Scientist: What is the target?

Colleague: A protein from the Pseudomonas prophage PssSM-01, possibly just one domain of it.

Scientist: And the site?

Colleague: A mostly helical surface with adjoining loops and strands. All structures and effects on binding here come from prediction, not laboratory measurement.

Scientist: Here is the target sequence: MNTAKPQHQDYRAAMQAAAFAYLERHQAEHLADEQSLFSRAVQHLHLALDVPKSLAENLVAKAYGELRSADCRMHLDISTSTGHTAVITDPASGLTFAVPVALIVRHLIANPARRTLRQVG

And the starting 65-residue minibinder: SKERAREIKDSKFQELESELSEILKKTKDPTERALIAGEFYAIMYIFQPSFKKEGIEFDFEFDIN

Predicted structure:
């Protein structure tokens, strides 16, 4: 048996993946309290996986972003974008939006279709 | 081109980091600060595949303390 590649365990990547798994597993158990879910994920990394607390906070933040982006299928059209304006395309509809970078969060993360939660708010 | 794509990537990251910094000036709670950063990480994850397709790899880290 020969290792196909030298296994260099990227500790940060492994702990980010653990944070992602925790968030994904537990997101349905909370009453839409994202701050509580986030806080419990940090505690899990810190207390159960022995990750220093400030690192755990950053890794959970990255994992949270990874999870939220997985529900958004929009993509950036580099050829028509500028440095401060993103041209994004929804591949399901083919519609294209030119938005300031600062506003992308509101259009991508708060998308009601990804939440199926018209009744949430 | 690849150089133009990299310039666009750098400008967008700089703008996102500037926006995050402004919001964090008004936010004291460490968990809330990290959650806000998580939303900005989501934007970077949305951008990343398009830049990877142009051959630009990037890793990103926001300073949230």
């Amino acid at each position: 048996m020969n290792t196909a590649k030298p296994q260099h365990q990227d500790y940060r990547a492994a702990m980010q993946a653990a944070a992602f798994a925790y968030l994904e597993r537990h997101q349905a158990e909370h009453l839409a309290d994202e701050q509580s879910l986030f806080s419990r994920a940090v505690q899990h990394l810190h207390l159960a996986l022995d990750v220093p607390k400030s690192l755990a906070e950053n890794l959970v933040a990255k994992a949270y972003g990874e999870l939220r982006s997985a529900d958004c299928r929009m993509h950036l059209d580099i050829s028509t974008s500028t440095g401060h304006t993103a041209v994004i395309t929804d591949p399901a509809s083919g519609l294209t939006f030119a938005v300031p970078v600062a506003l992308i969060v509101r259009h991508l993360i708060a998308n009601p279709a990804r939440r199926t939660l018209r009744q949430v708010g | 081109s690849k150089e133009r794509a990299r310039e666009i990537k750098d400008s967008k990251f700089q703008e996102l980091e500037s926006e995050l910094s402004e919001i964090l000036k008004k936010t004291k709670d460490p968990t809330e600060r990290a959650l806000i950063a998580g939303e900005f990480y989501a934007i970077m994850y949305i951008f990343q595949p398009s830049f990877k397709k142009e051959g630009i790899e990037f890793d990103f880290e926001f300073d949230i303390n």

How does it sit?

Colleague: Its first helix lies by target Thr82 and Val101, its second runs from target Phe38 to Leu76, and its tail reaches target Lys62. This is the current lead, and each mutant is built on and compared with the lead of the moment.

Scientist: What does L16Y+T31D do?

Colleague: Predicted binding is reduced. Tyr16 extends from target Val101 to Ile104 and Val105. Asp31 hydrogen-bonds to target Ser39 but gives up threonine's packing on Phe38, which may outweigh the gains.

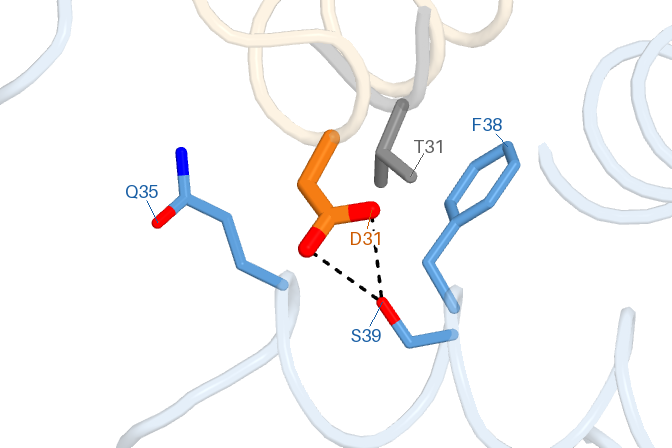
T31D near target Gln35, Phe38 and Ser39, with the old side chain gray, the new one orange and target residues blue. The close-ups each come from a single predicted structure, whose polar contacts are dashed; the description keeps to bonds found in a majority of the models.

Scientist: And E19S+S50E+F60L?

Colleague: That mutant is predicted to bind far worse. Glu50 reaches target His75 but lacks serine's hydrogen bond to the Leu76 backbone. In the tail, Leu60 loses a backbone hydrogen bond to target Lys62, while Ser19 trades target Ala102 for Val105.

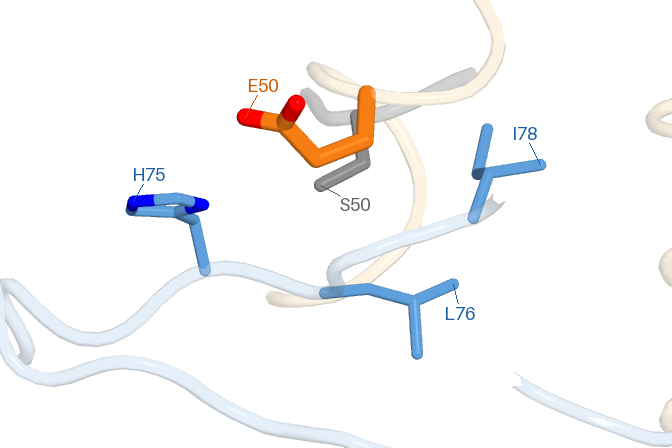
S50E beside target His75, Leu76 and Ile78.

Scientist: What about I43R+I46T?

Colleague: Predicted binding is greatly reduced. Ile43 rests on target Ile104 and Val105, whereas arginine only grazes Leu108. Thr46 keeps target Cys72 and Met74 but loses Ser69. This greasy surface probably suits polar replacements poorly.

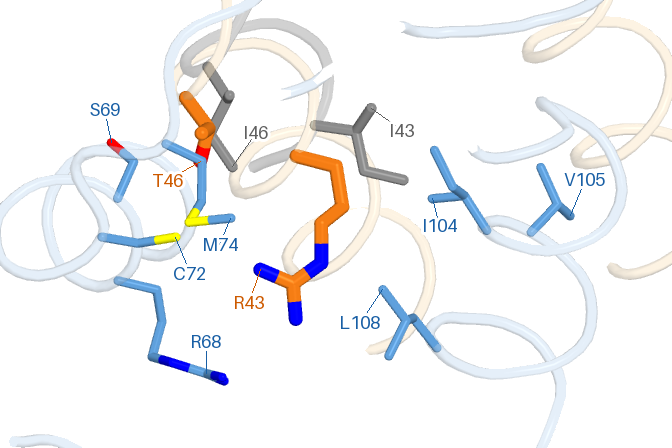
I43R and I46T among target Ser69, Cys72, Met74, Ile104, Val105 and Leu108.

Scientist: How does L35F+F51Q+D59E fare?

Colleague: Far worse, the prediction says. Phe35 adds target Glu34 and Gln35 to leucine's contacts with Phe38 and Tyr64. But Gln51 gives up the ring's packing on target Leu76 and Ile78, and Glu59 loses aspartate's salt bridge to target Lys62. Those losses could mask a useful change.

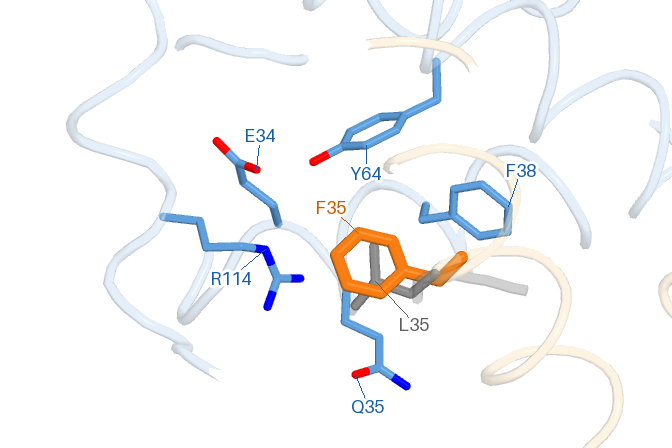
L35F with target Glu34, Gln35, Phe38 and Tyr64.

Scientist: Y41W+Y45H+E61W?

Colleague: Predicted binding is sharply reduced. Trp41 and His45 still pack against the target helix but lose the tyrosines' hydrogen bonds to target Asn58 and Gln16. Trp61 lies against target Arg12, Leu55 and Asn58, yet cannot replace glutamate's salt bridges to Arg12 and Lys62.

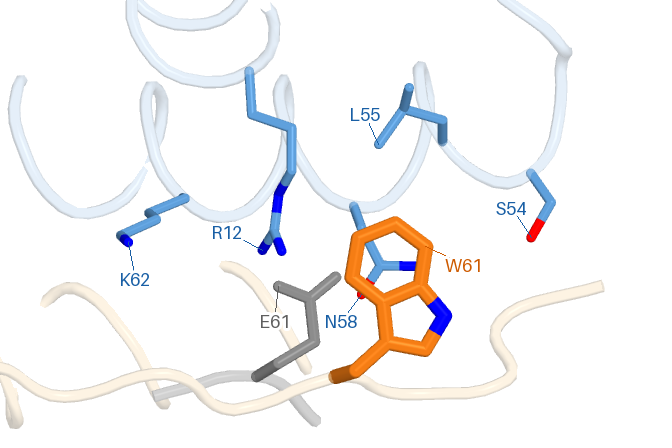
E61W near target Arg12, Leu55, Asn58 and Lys62.

Scientist: What happens with L16V+E54Y?

Colleague: It is predicted to bind much worse. Tyr54 settles on target Ile78, which glutamate only brushes. Valine, shorter than Leu16, hardly reaches target Val101, so lost reach may matter. Hydrogen bonds from the binder's tail also disappear.

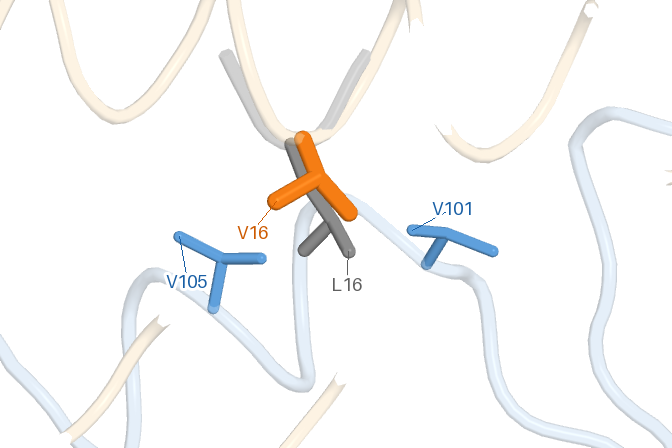
L16V facing target Val101 and Val105.

Scientist: And S50A+F60H?

Colleague: Predicted binding is reduced. Ala50 still packs on target Leu76 and Ile78 but has no hydroxyl to offer the Leu76 backbone. His60 loses its hold on target Lys62. Either loss could be responsible.

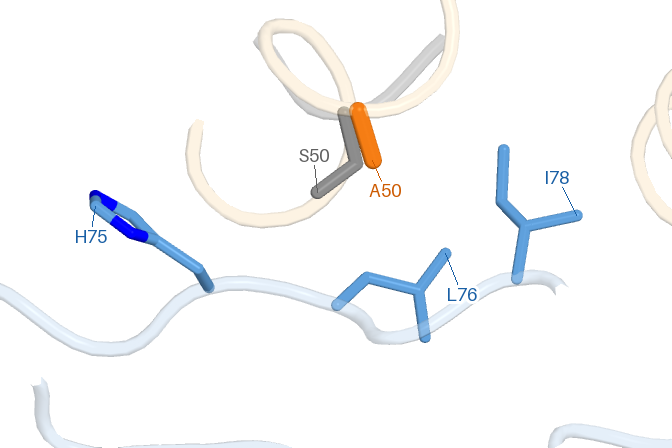
S50A next to target His75, Leu76 and Ile78.

Scientist: What comes of T31Y+F47L?

Colleague: A large reduction in predicted binding. Phe47 spans target Leu76, Ala86 and Ile104, while leucine reaches only Leu76, probably leaving that hydrophobic patch underfilled. Tyr31 keeps target Gln35 and Phe38 but loses Ser39.

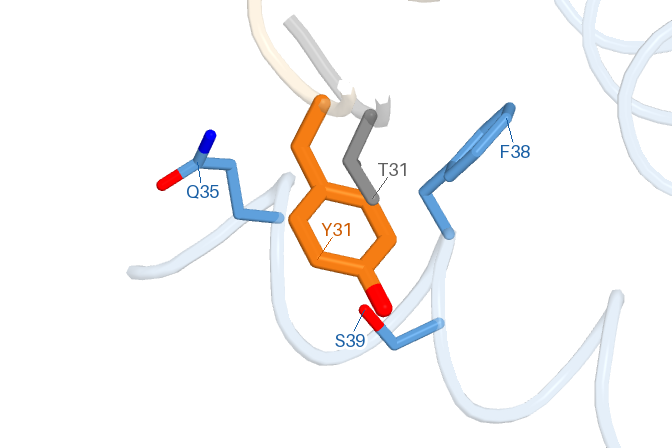
T31Y by target Gln35, Phe38 and Ser39.

Scientist: How about A5F+L35N?

Colleague: This mutant is predicted to bind worse. Phe5 packs on target Ile78, which alanine scarcely reaches. Asn35 leaves target Phe38 and Tyr64 and hydrogen-bonds to the Leu117 backbone, perhaps a poor trade. Binder Lys12 also loses backbone hydrogen bonds to target Thr82 and Thr85.

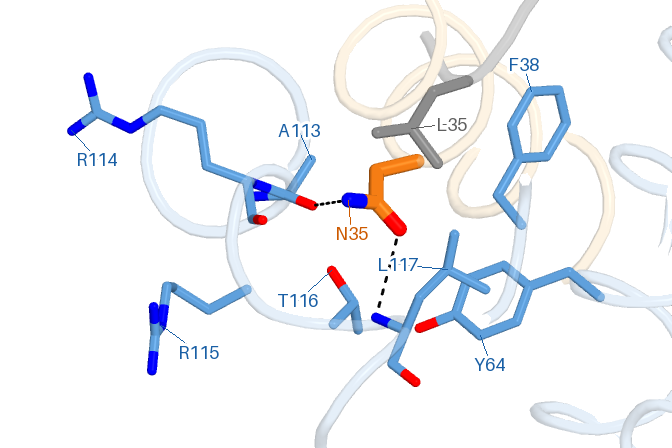
L35N with target Phe38, Tyr64 and Leu117.

Scientist: E39D+Y45R+E61F?

Colleague: Predicted binding is heavily reduced. Glu39 sits near a like charge, target Glu34, whereas Asp39 forms salt bridges with target Arg68 and Arg115. However, Arg45 loses target Gly65 and Gln16 while bonding to Ser69, and Phe61 forfeits the bridges to target Arg12 and Lys62. The new charge pairs apparently cannot compensate.

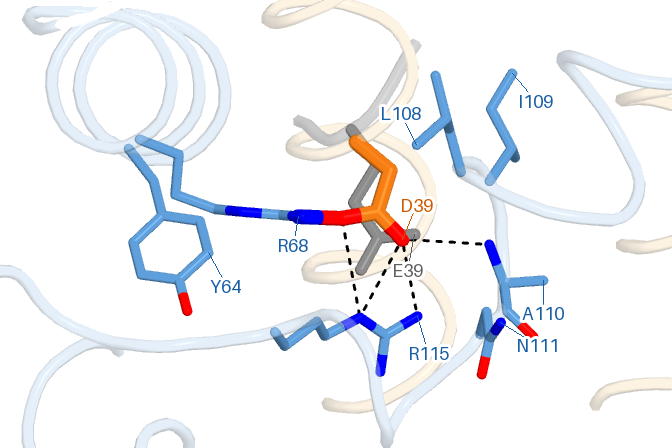
E39D near target Arg68, Ile109, Ala110 and Arg115.

Scientist: What does E15Q+Y41L give?

Colleague: A design predicted to bind far worse. Gln15 keeps target Val101, and Leu41 keeps target Ala61 and Lys62 but loses the hydrogen bond to Asn58. Binder Tyr45 also lets go of target Gln16. These modest shifts don't fully explain so large a drop.

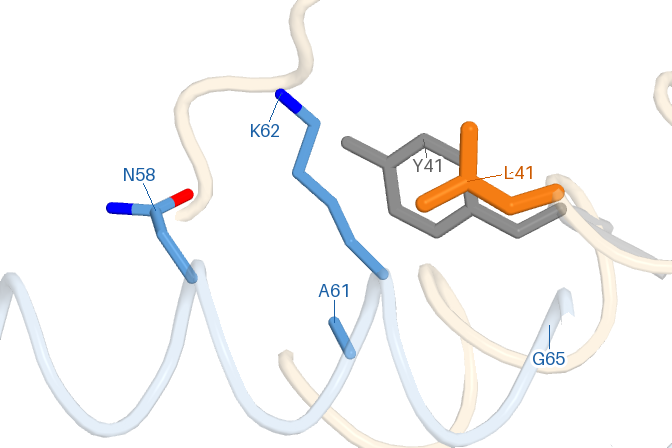
Y41L against target Asn58, Ala61 and Lys62.

Scientist: And L35S+F60E+N65H?

Colleague: Predicted binding is reduced here. His65 gains a hydrogen bond to target Glu57, but Glu60 loses the backbone bond to target Lys62. Ser35 loses target Phe38 and only skims Tyr64, again suggesting that a small polar residue covers those rings poorly.

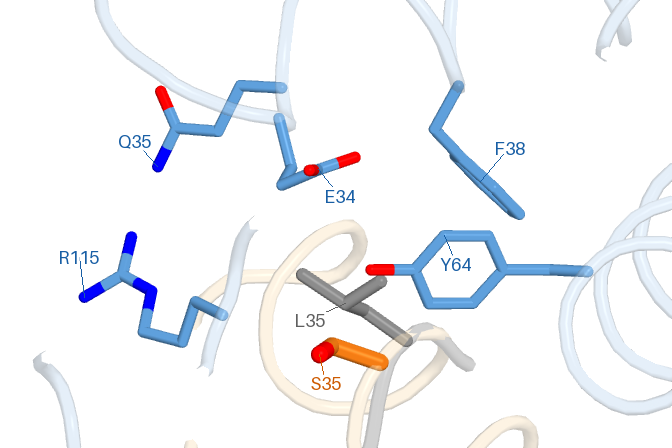
L35S near target Phe38 and Tyr64.

Scientist: What about I8L+L20A+P49R?

Colleague: Predicted binding is improved, and this becomes the current lead. Ile8 packs only on target Thr82, while Leu8 adds Ile78 and Ser81. Pro49 has no stable contact, but Arg49 hydrogen-bonds to the backbone of target Ser69, Cys72 and Met74. Arginine's long side chain and multiple donors suit exposed carbonyls. Position 20 makes no lasting contact either way. The changes come together, so none can be credited alone.

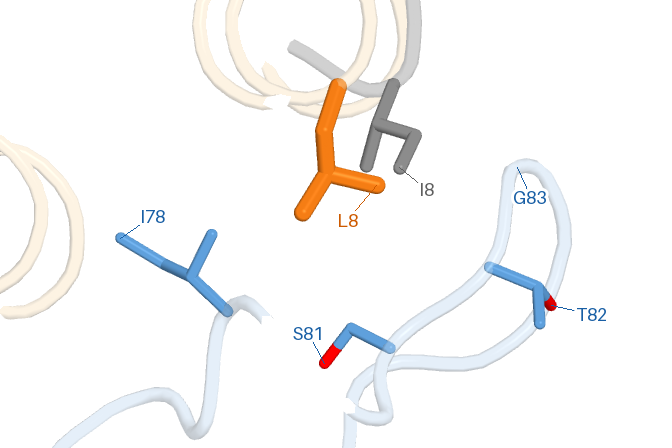
I8L beside target Ile78, Ser81 and Thr82.

Scientist: How does S50D+F62W compare?

Colleague: It is predicted to bind far worse than the new lead. Asp50 keeps the bond to the target Leu76 backbone and adds His75, though a charge may be costly in this snug spot. Trp62 loses a backbone hydrogen bond to target Asn58, and binder Lys12 loses target Gly83 and Ala86.

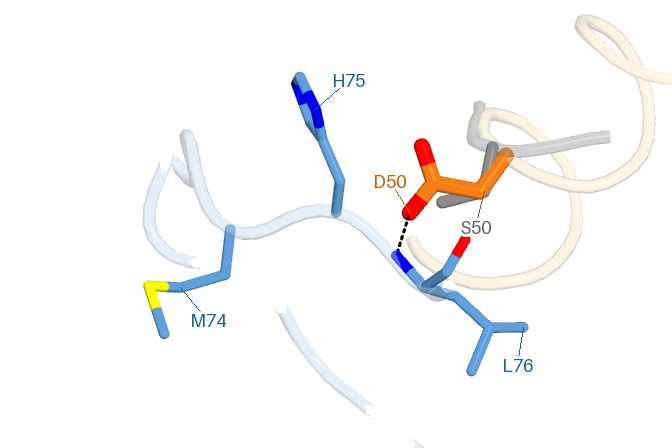
S50D with target Met74, His75 and Leu76.

Scientist: E15M+E39I?

Colleague: Predicted binding is strongly reduced. Met15 adds target His84 to Val101, and Ile39 packs on target Leu108 and Ile109, where glutamate has no steady partner. Binder Lys12 again loses target Gly83 and Ala86, but the contacts offer no clear explanation.

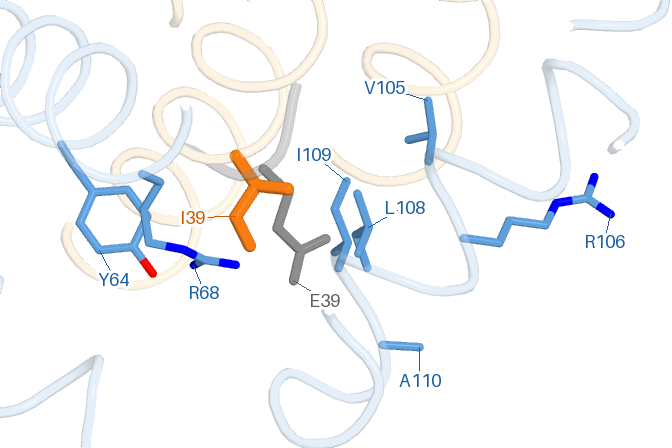
E39I near target Leu108 and Ile109.

Scientist: And F40V+Y41R+F51K?

Colleague: That one is predicted to bind far worse, and the binder cannot be placed reliably, so its new contacts are unknown. It removes the rings resting on target Val105, on Ala61 and Lys62, and on Leu76 and Ile78, plausibly too much packing to spare.

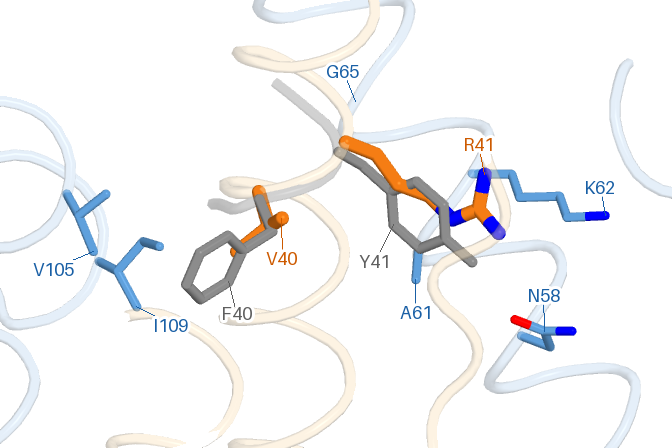
F40V and Y41R with target Asn58, Ala61, Lys62 and Val105.

Scientist: What does L35F+A42Q do?

Colleague: It is predicted to bind better and takes over as the current lead. Phe35 meets the same target residues as leucine does in the preceding lead, Glu34, Gln35, Phe38 and Tyr64, perhaps filling the space more fully. Ala42 touches target Gly65, while the longer Gln42 reaches Arg68 and Ser69. Binder Thr31 gains hydrogen bonds to target Glu57. Binder Tyr41 and Tyr45 lose theirs, so those bonds seem dispensable. Neither change is isolated, but the earlier mutant containing L35F evidently doesn't rule out phenylalanine.

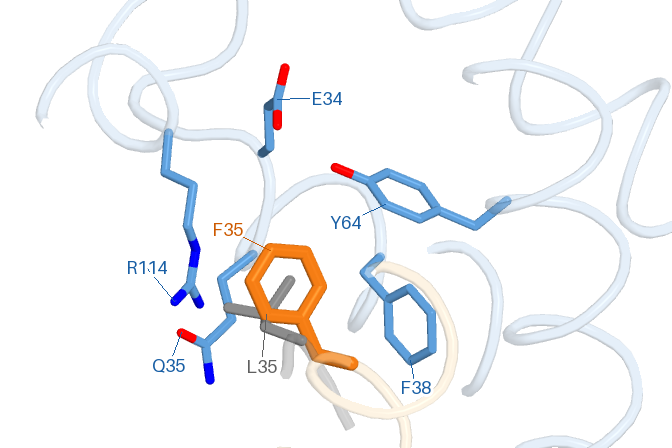
L35F among target Glu34, Gln35, Phe38 and Tyr64.

Scientist: How about P30S+Y45F?

Colleague: Predicted binding is essentially unchanged, so the current lead stays. Ser30 hydrogen-bonds to target Glu57, which proline just brushes. Phe45 keeps target Gly65 and Glu66 and adds Lys62, suggesting that the ring matters more than the hydroxyl.

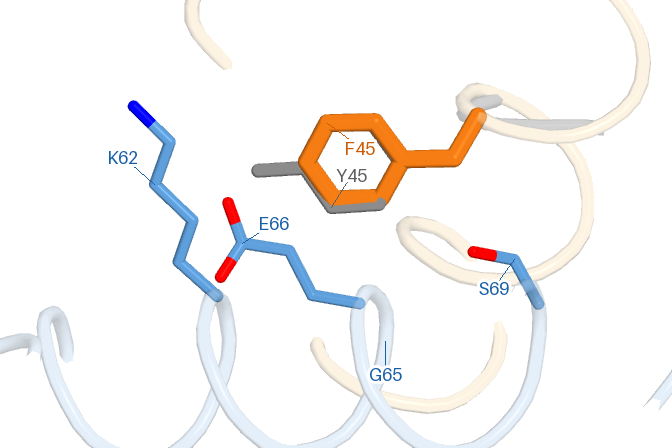
Y45F over target Lys62, Gly65 and Glu66.

Scientist: And L8A+L16M+A34I?

Colleague: Predicted binding is reduced. Met16 adds target Val105 and Ile34 adds target Ala61, but Ala8 gives up leucine's packing on target Ile78, Ser81 and Thr82. Binder Arg4 also loses its hydrogen bonds to the backbone there, so the first helix probably grips less well.

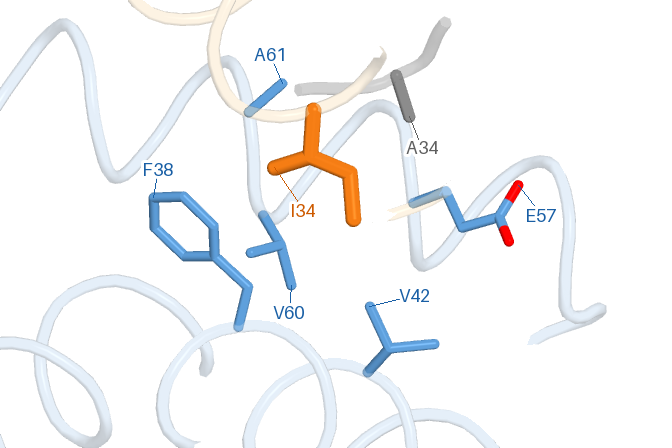
A34I near target Phe38, Glu57 and Ala61.

Scientist: Which design is best overall?

Colleague: The one carrying I8L+L20A+L35F+A42Q+P49R. It is predicted to bind far better than the start, with a confidently modelled interface.

Its sequence is: SKERARELKDSKFQELESEASEILKKTKDPTERAFIAGEFYQIMYIFQRSFKKEGIEFDFEFDIN

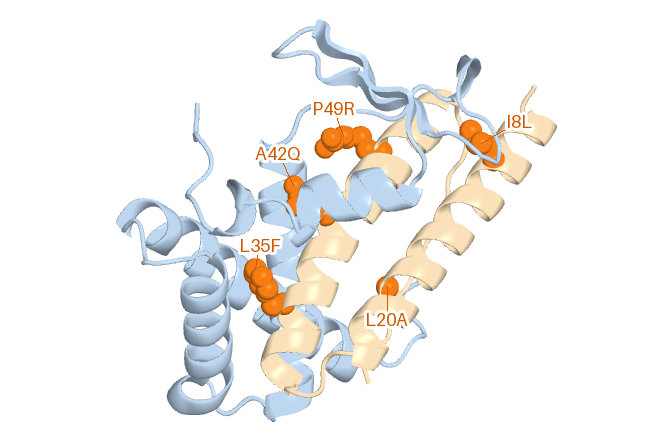
The final complex, with the target pale blue, the binder pale orange and side chains that differ from the start as orange spheres.

Scientist: So what does this target want from a binder?

Colleague: The predictions favor hydrophobic packing edged with hydrogen bonds to the target backbone, though grouped changes make each preference an inference. On the binder, that means Leu8 by target Ile78 and Thr82, Leu16 on target Val101, Phe35 against target Phe38 and Tyr64, and Phe47 and Phe51 around target Leu76. Phe40 and Ile43 cover target Ile109, Ile46 meets target Cys72, and rings at 41 and 45 lie along the target helix.

For polar contacts, they favor binder Arg4, Lys12, Arg49 and Ser50 bonding to the target backbone, Thr31 by target Glu57, Gln42 reaching target Arg68, and Glu61 pairing with target Arg12 and Lys62.

They disfavor shrinking the hydrophobic anchors or making them polar, placing an acid at binder position 50, and swapping the tail's salt bridges for aromatic bulk. Extra contacts elsewhere seldom make up for those changes.